A self-test on a minibinder for a bacterial NUDIX hydrolase

The surface covered by the binder is mixed. Exposed aromatic and other apolar side chains lie beside lysines and arginines on one side and a run of acidic residues on another. The target is a bacterial NUDIX hydrolase, one of a family of enzymes that typically cleave nucleoside diphosphate compounds. The binder is an 86-residue minibinder that meets this surface with its first and third helices.

Nobody has measured binding here: the structures and the effects of every substitution are computed by a prediction model.

Target sequence: MARMSAGILLYRRRGTEVEVLLVHPGGPFWRNKDAGSWQIPKGLIEPGEEPSAAARREVEEELGIRLTGELHRLGQLKQAGGKLVEAFASEQQVDIEAIASNRFDLEWPPRSGKIGSFPEIDEARWFALSSALPSMLASQRPLLDRLADYLRSGDDSRSRLER
Starting binder sequence: DEEEKENNKKVLKYLAKQLDMSEEAFEQLKADPNVNLTEETKKEIKEKLDIMSDALVKDGDELDEEDKQELFEISEEIWSLFDEAQ

Backbone model:
């Protein structure tokens, strides 16, 4: 059975610009790999768990924050290895300086006797929606267009209602 | 030991991320016309990825030091094969 993950493309408005929050993987393997390595925060869906609940739980745990906004479904992605990701959008101001990434201990290099402490994520960063594409993991890049479409539809609906 | 069990759960979570990123990197390299991956190397990478995938069904209580060493050695070997192919 394919493993399923859920994640959230967090965004905020800065004037006319929209920014999205992406994370860079921690640990020793991804040091010095920047392009194509940034992802939405996400994690595995547990048996019997709703995808939106999993997304909120995993993102709160991974970033050490509390999410208060509603989640809008952006749809499913297929990643390498036949993995499926349920993606959501949520508007949230996140102070990246206050993010408290969980740490783990690991003997590194393997069998070296040297124990290191590593964060689960290396960095969280706000990217302008207009320029995030080359930094994102290739399989997740469609999320940027889906977010843009969602925000455009919301703006159109608000204008029509206000008439 | 509760602290060790909690750390092992975080290690498993990290390994799941490592596997995810390694599989994405493998697909990118297979699609890159400038990268020369032999069928032997592709098979070797796939076998190592399968070992990592199988390990992720373990509970944190079942992950001992030898398991961690083996999995991270396998991860290092995969990335070495990626580097050699480029």
């Amino acid at each position: 059975m394919a493993r399923m993950s859920a994640g959230i493309l967090l965004y905020r408005r800065r004037g006319t610009e929209v920014e999205v929050l992406l994370v860079h993987p921690g640990g020793p393997f991804w040091r010095n790999k920047d392009a194509g390595s940034w992802q939405i925060p996400k994690g595995l869906i547990e048996p019997g768990e709703e995808p939106s609940a999993a997304a909120r739980r995993e993102v709160e745990e991974e970033l050490g924050i509390r999410l208060t906004g509603e989640l809008h479904r952006l749809g499913q992605l297929k990643q390498a290895g036949g993995k499926l990701v349920e993606a959501f959008a949520s508007e949230q101001q996140v102070d990246i300086e206050a993010i408290a990434s969980n740490r783990f201990d690991l003997e590194w290099p393997p069998r070296s006797g040297k124990i290191g402490s590593f964060p689960e994520i290396d960095e969280a960063r706000w990217f302008a929606l207009s320029s995030a594409l080359p930094s994102m993991l290739a399989s997740q890049r469609p999320l940027l267009d889906r977010l843009a479409d969602y925000l455009r539809s919301g703006d159109d609906s608000r204008s029509r209602l206000e008439r | 030991d509760e602290e060790e069990k909690e750390n092992n759960k975080k290690v498993l979570k990290y390994l799941a991320k490592q596997l995810d990123m390694s599989e994405e990197a493998f697909e990118q390299l297979k699609a890159d016309p400038n990268v020369n991956l032999t069928e032997e190397t592709k098979k070797e990478i796939k076998e190592k990825l399968d070992i990592m995938s199988d390990a992720l069904v373990k509970d944190g209580d079942e992950l001992d030091e030898e398991d961690k060493q083996e999995l991270f050695e396998i991860s290092e070997e995969i990335w070495s094969l990626f580097d050699e192919a480029q």

Each round changes the template, meaning the best design so far. Try to guess each outcome before reading the answer.

Q: The first template is the starting design. What do K to R at position 10 (helix 1), I to F at position 51 (helix 2) and E to D at position 70 (helix 3) do together?

A: The trio is predicted to be advantageous and becomes the new template. K10 bonds to the backbone of the target's R103 and touches F104; R10 instead pairs with the target's E120 and lies against N102 and F104. D70 gains a salt bridge to the target's R111, which E70 hardly touched. Residue 51 has no steady target contact before or after. The new charge pairs probably help, but the three shares cannot be separated.

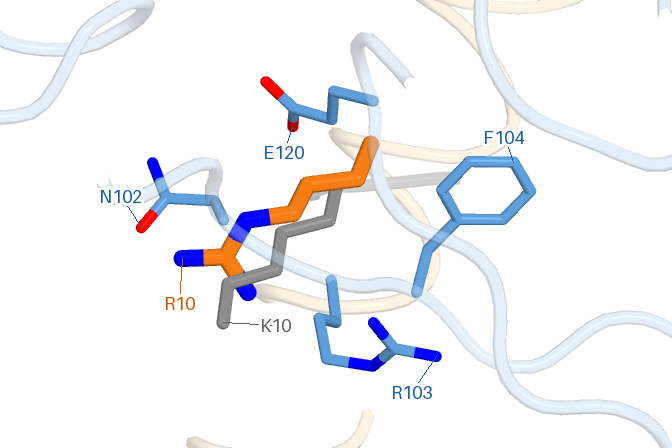
K10R, with the old side chain in gray, the new one in orange and the target's N102, R103, F104 and E120 in blue. Here and below, any dashes link polar atoms that lie close in one sampled model; some don't hold up in repeat predictions, and the text doesn't count them.

Q: On helix 1, Y becomes H at position 14; on helix 3, E becomes Q at position 76. How does the pair fare?

A: It is inferior by the score, so the template stays. Y14 bonds to the backbone of the target's G26 and F29 and packs against G26, G27, W30 and F104; H14 keeps only F104. Q76 stays on the target's W108 but loses P110. A likely reason is the smaller ring's poorer cover of this pocket, though the round does not separate the two changes.

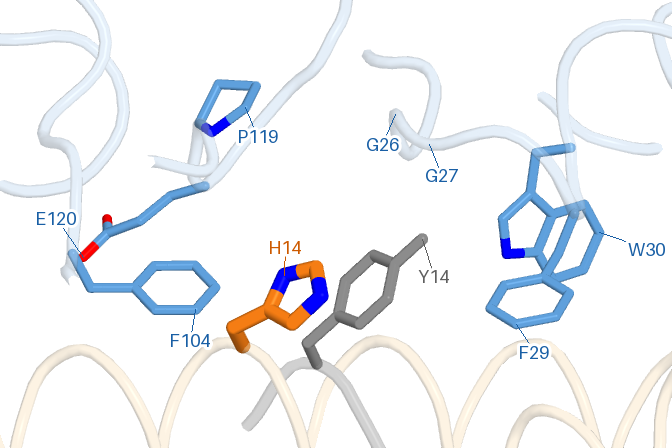
Y14H, with the target's G26, G27, F29, W30, F104, P119 and E120.

Q: What follows from K to E at position 13, Y to F at position 14 and E to Q at position 73?

A: This version is less likely to bind, by the model, and is dropped. K13 pairs with the target's acidic E58, E62 and E120, whereas E13 sits near E58 with the same charge and turns to G43 and L44. F14 keeps the contacts with G26, G27 and F104 but loses the backbone bonds. Q73 gives up the salt bridge to the target's R111. Repulsion at position 13 may contribute; no single change can be blamed.

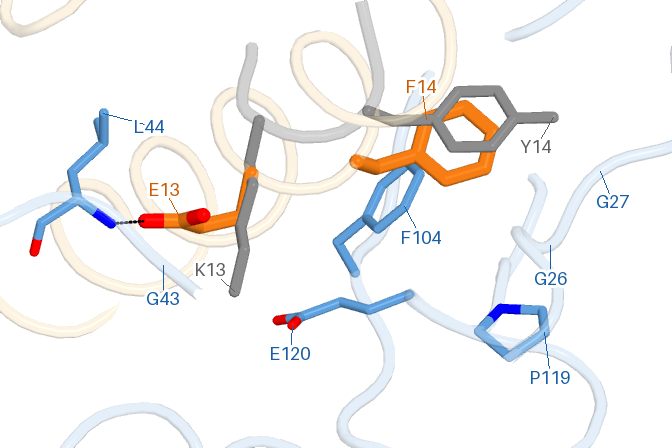
Y14F and K13E, with the target's G26, G27, G43, L44, F104, P119 and E120.

Q: Two neighbors on helix 3 become glutamate: Q to E at position 69 and D to E at position 70. Does the added acid help?

A: No, the round is a predicted loss, and the template is kept. Q69 bonds to the backbone of the target's E107 and R111; E69 loses both bonds and lies near E107, where like charges probably repel. E70 loses D70's salt bridge to R111, despite carrying the same charge.

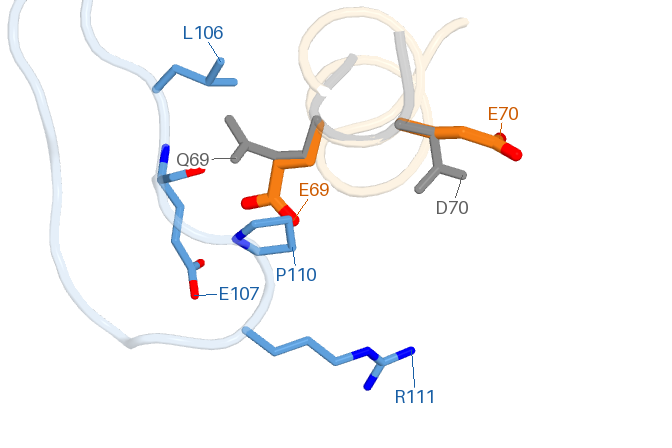
Q69E and D70E, with the old binder laid onto the new pose and the target's L106, E107, P110 and R111.

Q: Now A becomes F at position 16 of helix 1, and E becomes I at position 76 of helix 3. What is the verdict?

A: The pair is superior by the score, and both substitutions enter the template. A16 has no steady contact, while F16 packs on the target's R3. I76 keeps E76's contacts with W108 and P110 and adds F29. An apolar side chain plausibly suits that apolar patch better than a charged one. Some contacts elsewhere are lost, including the salt bridge from D20 to the target's K42, and the two gains are not separated.

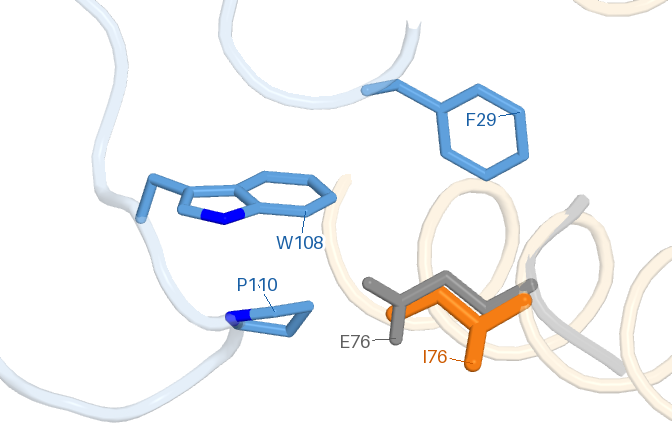
E76I, with the target's F29, W108 and P110.

Q: Three helix 1 residues change: R to D at position 10, Y to L at position 14 and D to Q at position 20. Does the interface hold?

A: The combination is predicted to be severely damaging, and the binder is placed differently on the target. D10 and L14 have no steady contacts, so the pairing with the target's E120 and the tyrosine's contacts vanish. Q20 hardly reaches K42 and K83, where D20 had salt bridges to R3 and K83. Lost charge pairing is a likely factor, but the blame is shared and the template stands.

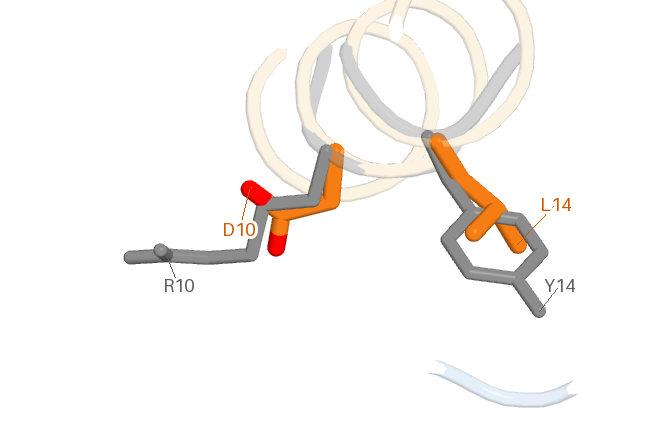
Y14L and R10D, with the old binder laid onto the new pose and no target residue close enough to be drawn.

Q: What if R returns to K at position 10, K becomes E at position 30 and E becomes A at position 73?

A: This is a large predicted loss, with a shifted pose, and nothing is carried forward. K10 keeps contact with the target's E120 but loses the salt bridge, N102 and F104. A73 cannot form E73's salt bridge to the target's R111, as alanine has no charge. Residue 30 touches nothing steadily in either version. The separate effects remain unknown.

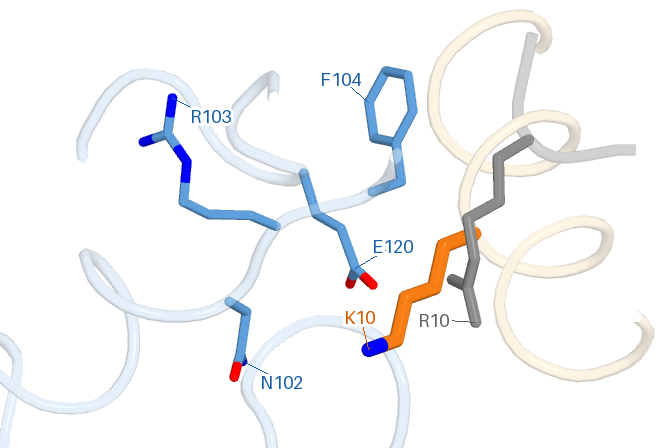
R10K, with the target's N102, R103, F104 and E120.

Q: A single substitution, N to K at position 7, sits near the start of helix 1. Does it matter?

A: It is predicted to be tolerated, scoring about the same, and the template is unchanged. N7 packs on the target's D105 and bonds to its backbone; K7 has no steady contact. R10 also loses F104 and E120, while K17 gains a salt bridge to the target's E62. The contacts do not clearly explain why the result is so even.

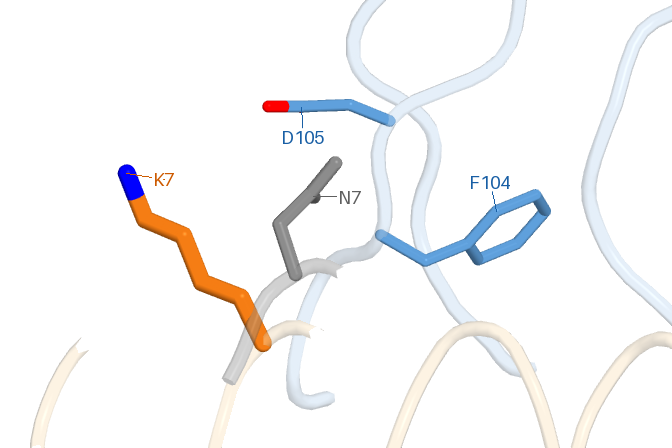
N7K, with the target's F104 and D105.

Q: What do F to A at position 16, M to G at position 21 and E to T at position 23 do to helix 1?

A: Together they are predicted to be damaging, and the template stays. A16 loses the packing on the target's R3. M21 fills space against P25, W30 and S37, while G21 hardly reaches W30 and L137. T23 still packs on A80, as E23 did. Lost side-chain bulk is a reasonable suspect, without saying which position matters most.

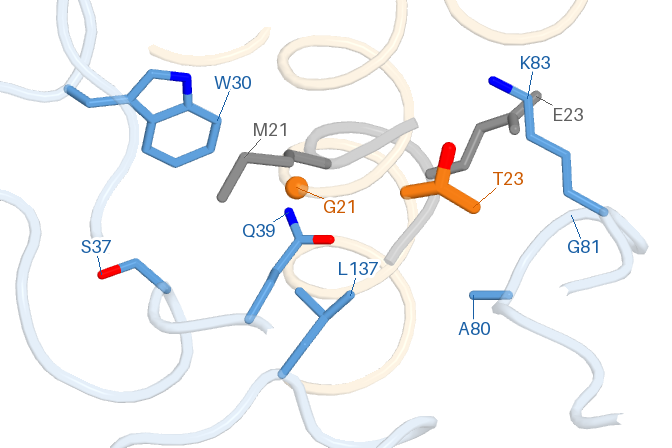
M21G and E23T, with the target's W30, S37, Q39, A80, G81, K83 and L137.

Q: Next come K to F at position 13, E to D at position 23 and E to Y at position 73. Can aromatics replace the charges?

A: Not in this combination: it is far less likely to bind, by the model, and the pose shifts. F13 loses the salt bridge to the target's E120, and Y73 loses both the one to R111 and the packing on P110. D23 gains a salt bridge to K83, which does not rescue the round. Uncharged rings cannot replace those ion pairs, a probable part of the loss. The template is kept.

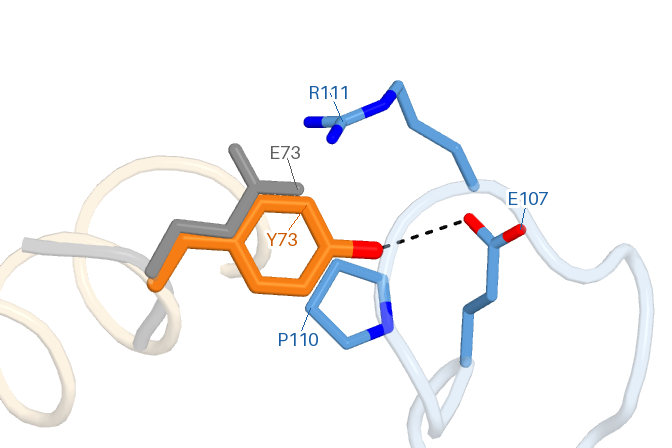
E73Y, with the old binder laid onto the new pose and the target's E107, P110 and R111.

Q: Position 20 on helix 1 changes alone, from D to E. Is the longer acid any different?

A: Yes, it is predicted to be advantageous, and E20 joins the template. D20 has salt bridges to the target's R3 and K83. E20 gives up R3 but pairs with both K42 and K83 and bonds to Q39 and Q79. The extra length probably lets the same charge reach more partners.

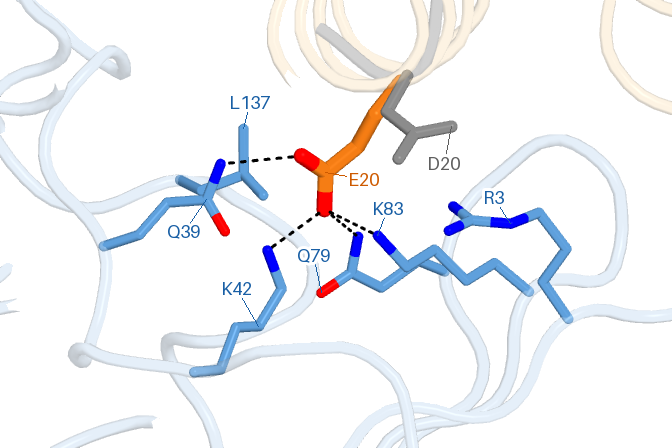
D20E, with the target's R3, Q39, K42, Q79, K83 and L137.

Q: F becomes K at position 16, Q becomes E at position 18 and E becomes D at position 66. What is the result?

A: The set scores as inferior, so the template remains. K16 loses F16's packing on the target's R3, perhaps because both are positively charged. E18 still packs on F29 and W30 but loses the hydrogen bond to W30. D66 keeps its own backbone's bond to R111 and adds a salt bridge, yet the whole still falls short.

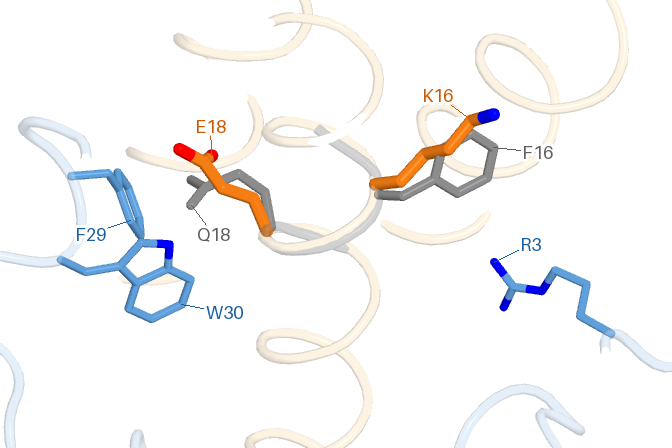
Q18E and F16K, with the target's R3, F29 and W30.

Q: What happens with V to W at position 11, Q to V at position 18 and E to M at position 20, all on helix 1?

A: A large predicted loss follows, and the template stands. W11 packs on the target's L106, and V18 keeps F29 and W30 without the bond to W30. M20 moves onto L137 and loses every polar link to Q39, Q79, K42 and K83. An uncharged side chain cannot pair with those lysines, which may explain much of the drop, though three changes are mixed.

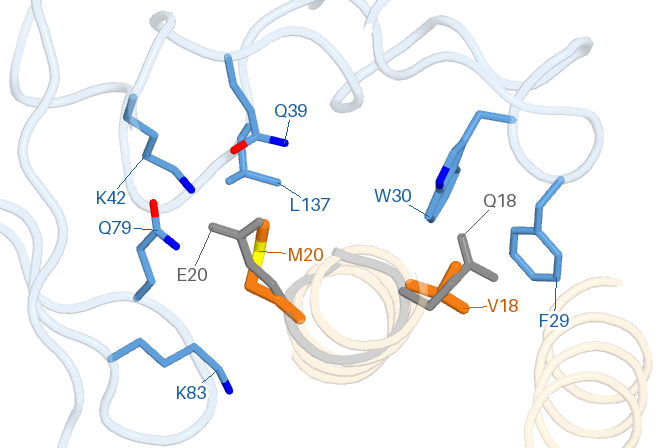
E20M and Q18V, with the target's F29, W30, Q39, K42, Q79, K83 and L137.

Q: Y changes to F at position 14, F to R at position 16 and S to P at position 75. Is this any better?

A: It is predicted to be damaging, and none of it is kept. F14 still packs on the target's G27, P28, F104 and L106 but loses the bonds to the backbone of G26 and F29, since phenylalanine lacks the hydroxyl. R16 leaves R3 for L44. P75 gains packing on F29. The round does not divide the loss among them.

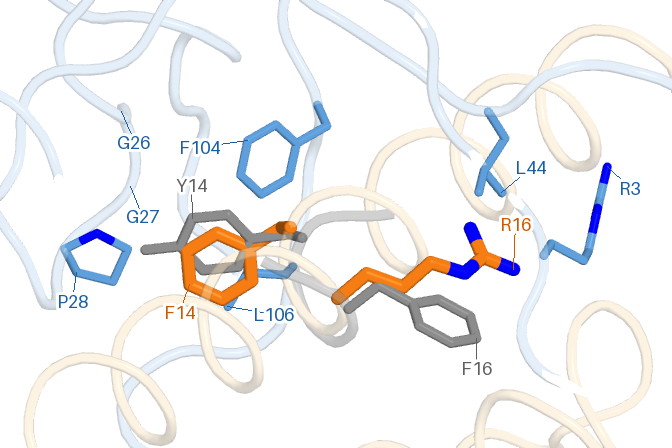
Y14F and F16R, with the target's R3, G26, G27, P28, L44, F104 and L106.

Q: Position 20 changes alone again, this time from E to K. What does reversing the charge do?

A: It is predicted to be strongly damaging, and here the substitution stands alone. E20's salt bridges to the target's K42 and K83 and its bonds to Q39 and Q79 all disappear, and K20 only grazes A80 and G81. Repulsion between lysines is the likely cause. E20 stays in the template.

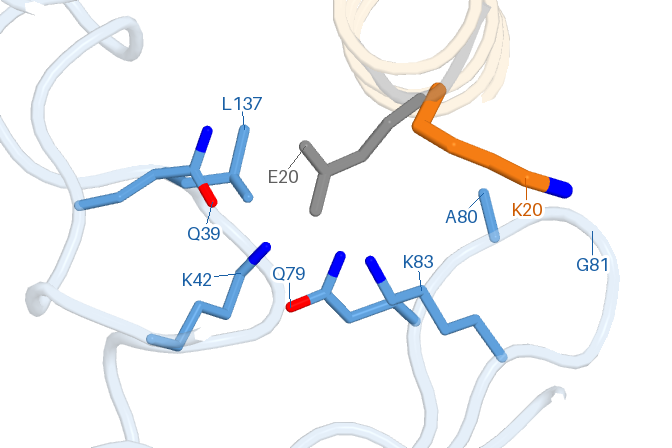
E20K, with the target's Q39, K42, Q79, A80, G81, K83 and L137.

Q: Finally, E becomes R at position 23 and E becomes L at position 24. How does the end of this contact stretch respond?

A: The pair is far inferior by the score, and the template is unchanged. R23 loses the packing on the target's A80. L24 still packs on A80 and L137 but loses the bonds to A80's backbone and to S139, which leucine's apolar side chain cannot make. That loss may matter, but the two effects are not isolated.

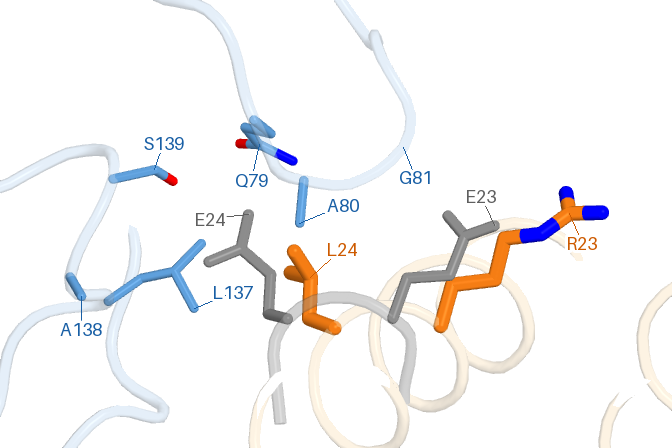
E24L and E23R, with the target's Q79, A80, G81, L137, A138 and S139.

The overall best design carries K10R, A16F, D20E, I51F, E70D and E76I, and is predicted to be far superior to the start.

Final binder sequence: DEEEKENNKRVLKYLFKQLEMSEEAFEQLKADPNVNLTEETKKEIKEKLDFMSDALVKDGDELDEEDKQDLFEISIEIWSLFDEAQ

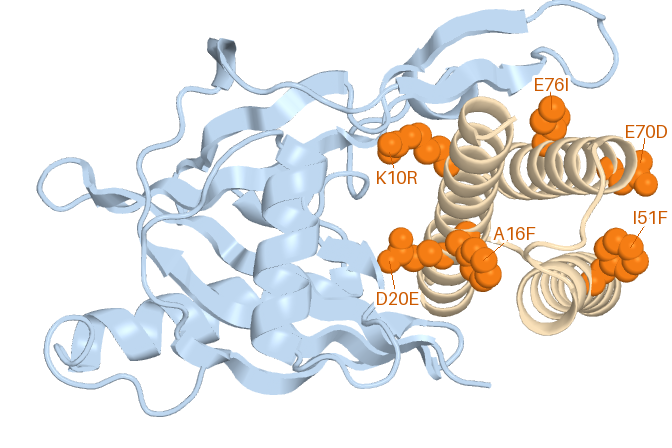
The whole final complex, with the target in pale blue, the binder in pale orange and the side chains that differ from the start as orange spheres.

What does this target want from a binder? The clearest answer is at position 20, where single substitutions favor glutamate over aspartate and strongly disfavor lysine: the predictions favor a long acid facing the target's K42 and K83. Elsewhere changes mostly came in groups, so the advice is softer. The predictions favor a tyrosine at position 14, able both to pack and to bond to backbone; arginine at 10 and lysine at 13, facing the target's acids; and acids at 70 and 73, near its R111, with aspartate at 70. They also favor an uncharged polar Q69, an apolar I76 against F29, W108 and P110, a phenylalanine at 16, a bulky M21 and a polar E24. Position 7 appears to tolerate lysine. What to avoid is placing a charge beside its like, trading a paired charge for a neutral side chain, or shrinking a side chain that fills space. New contacts alone are no guarantee, since several losing rounds gained some too.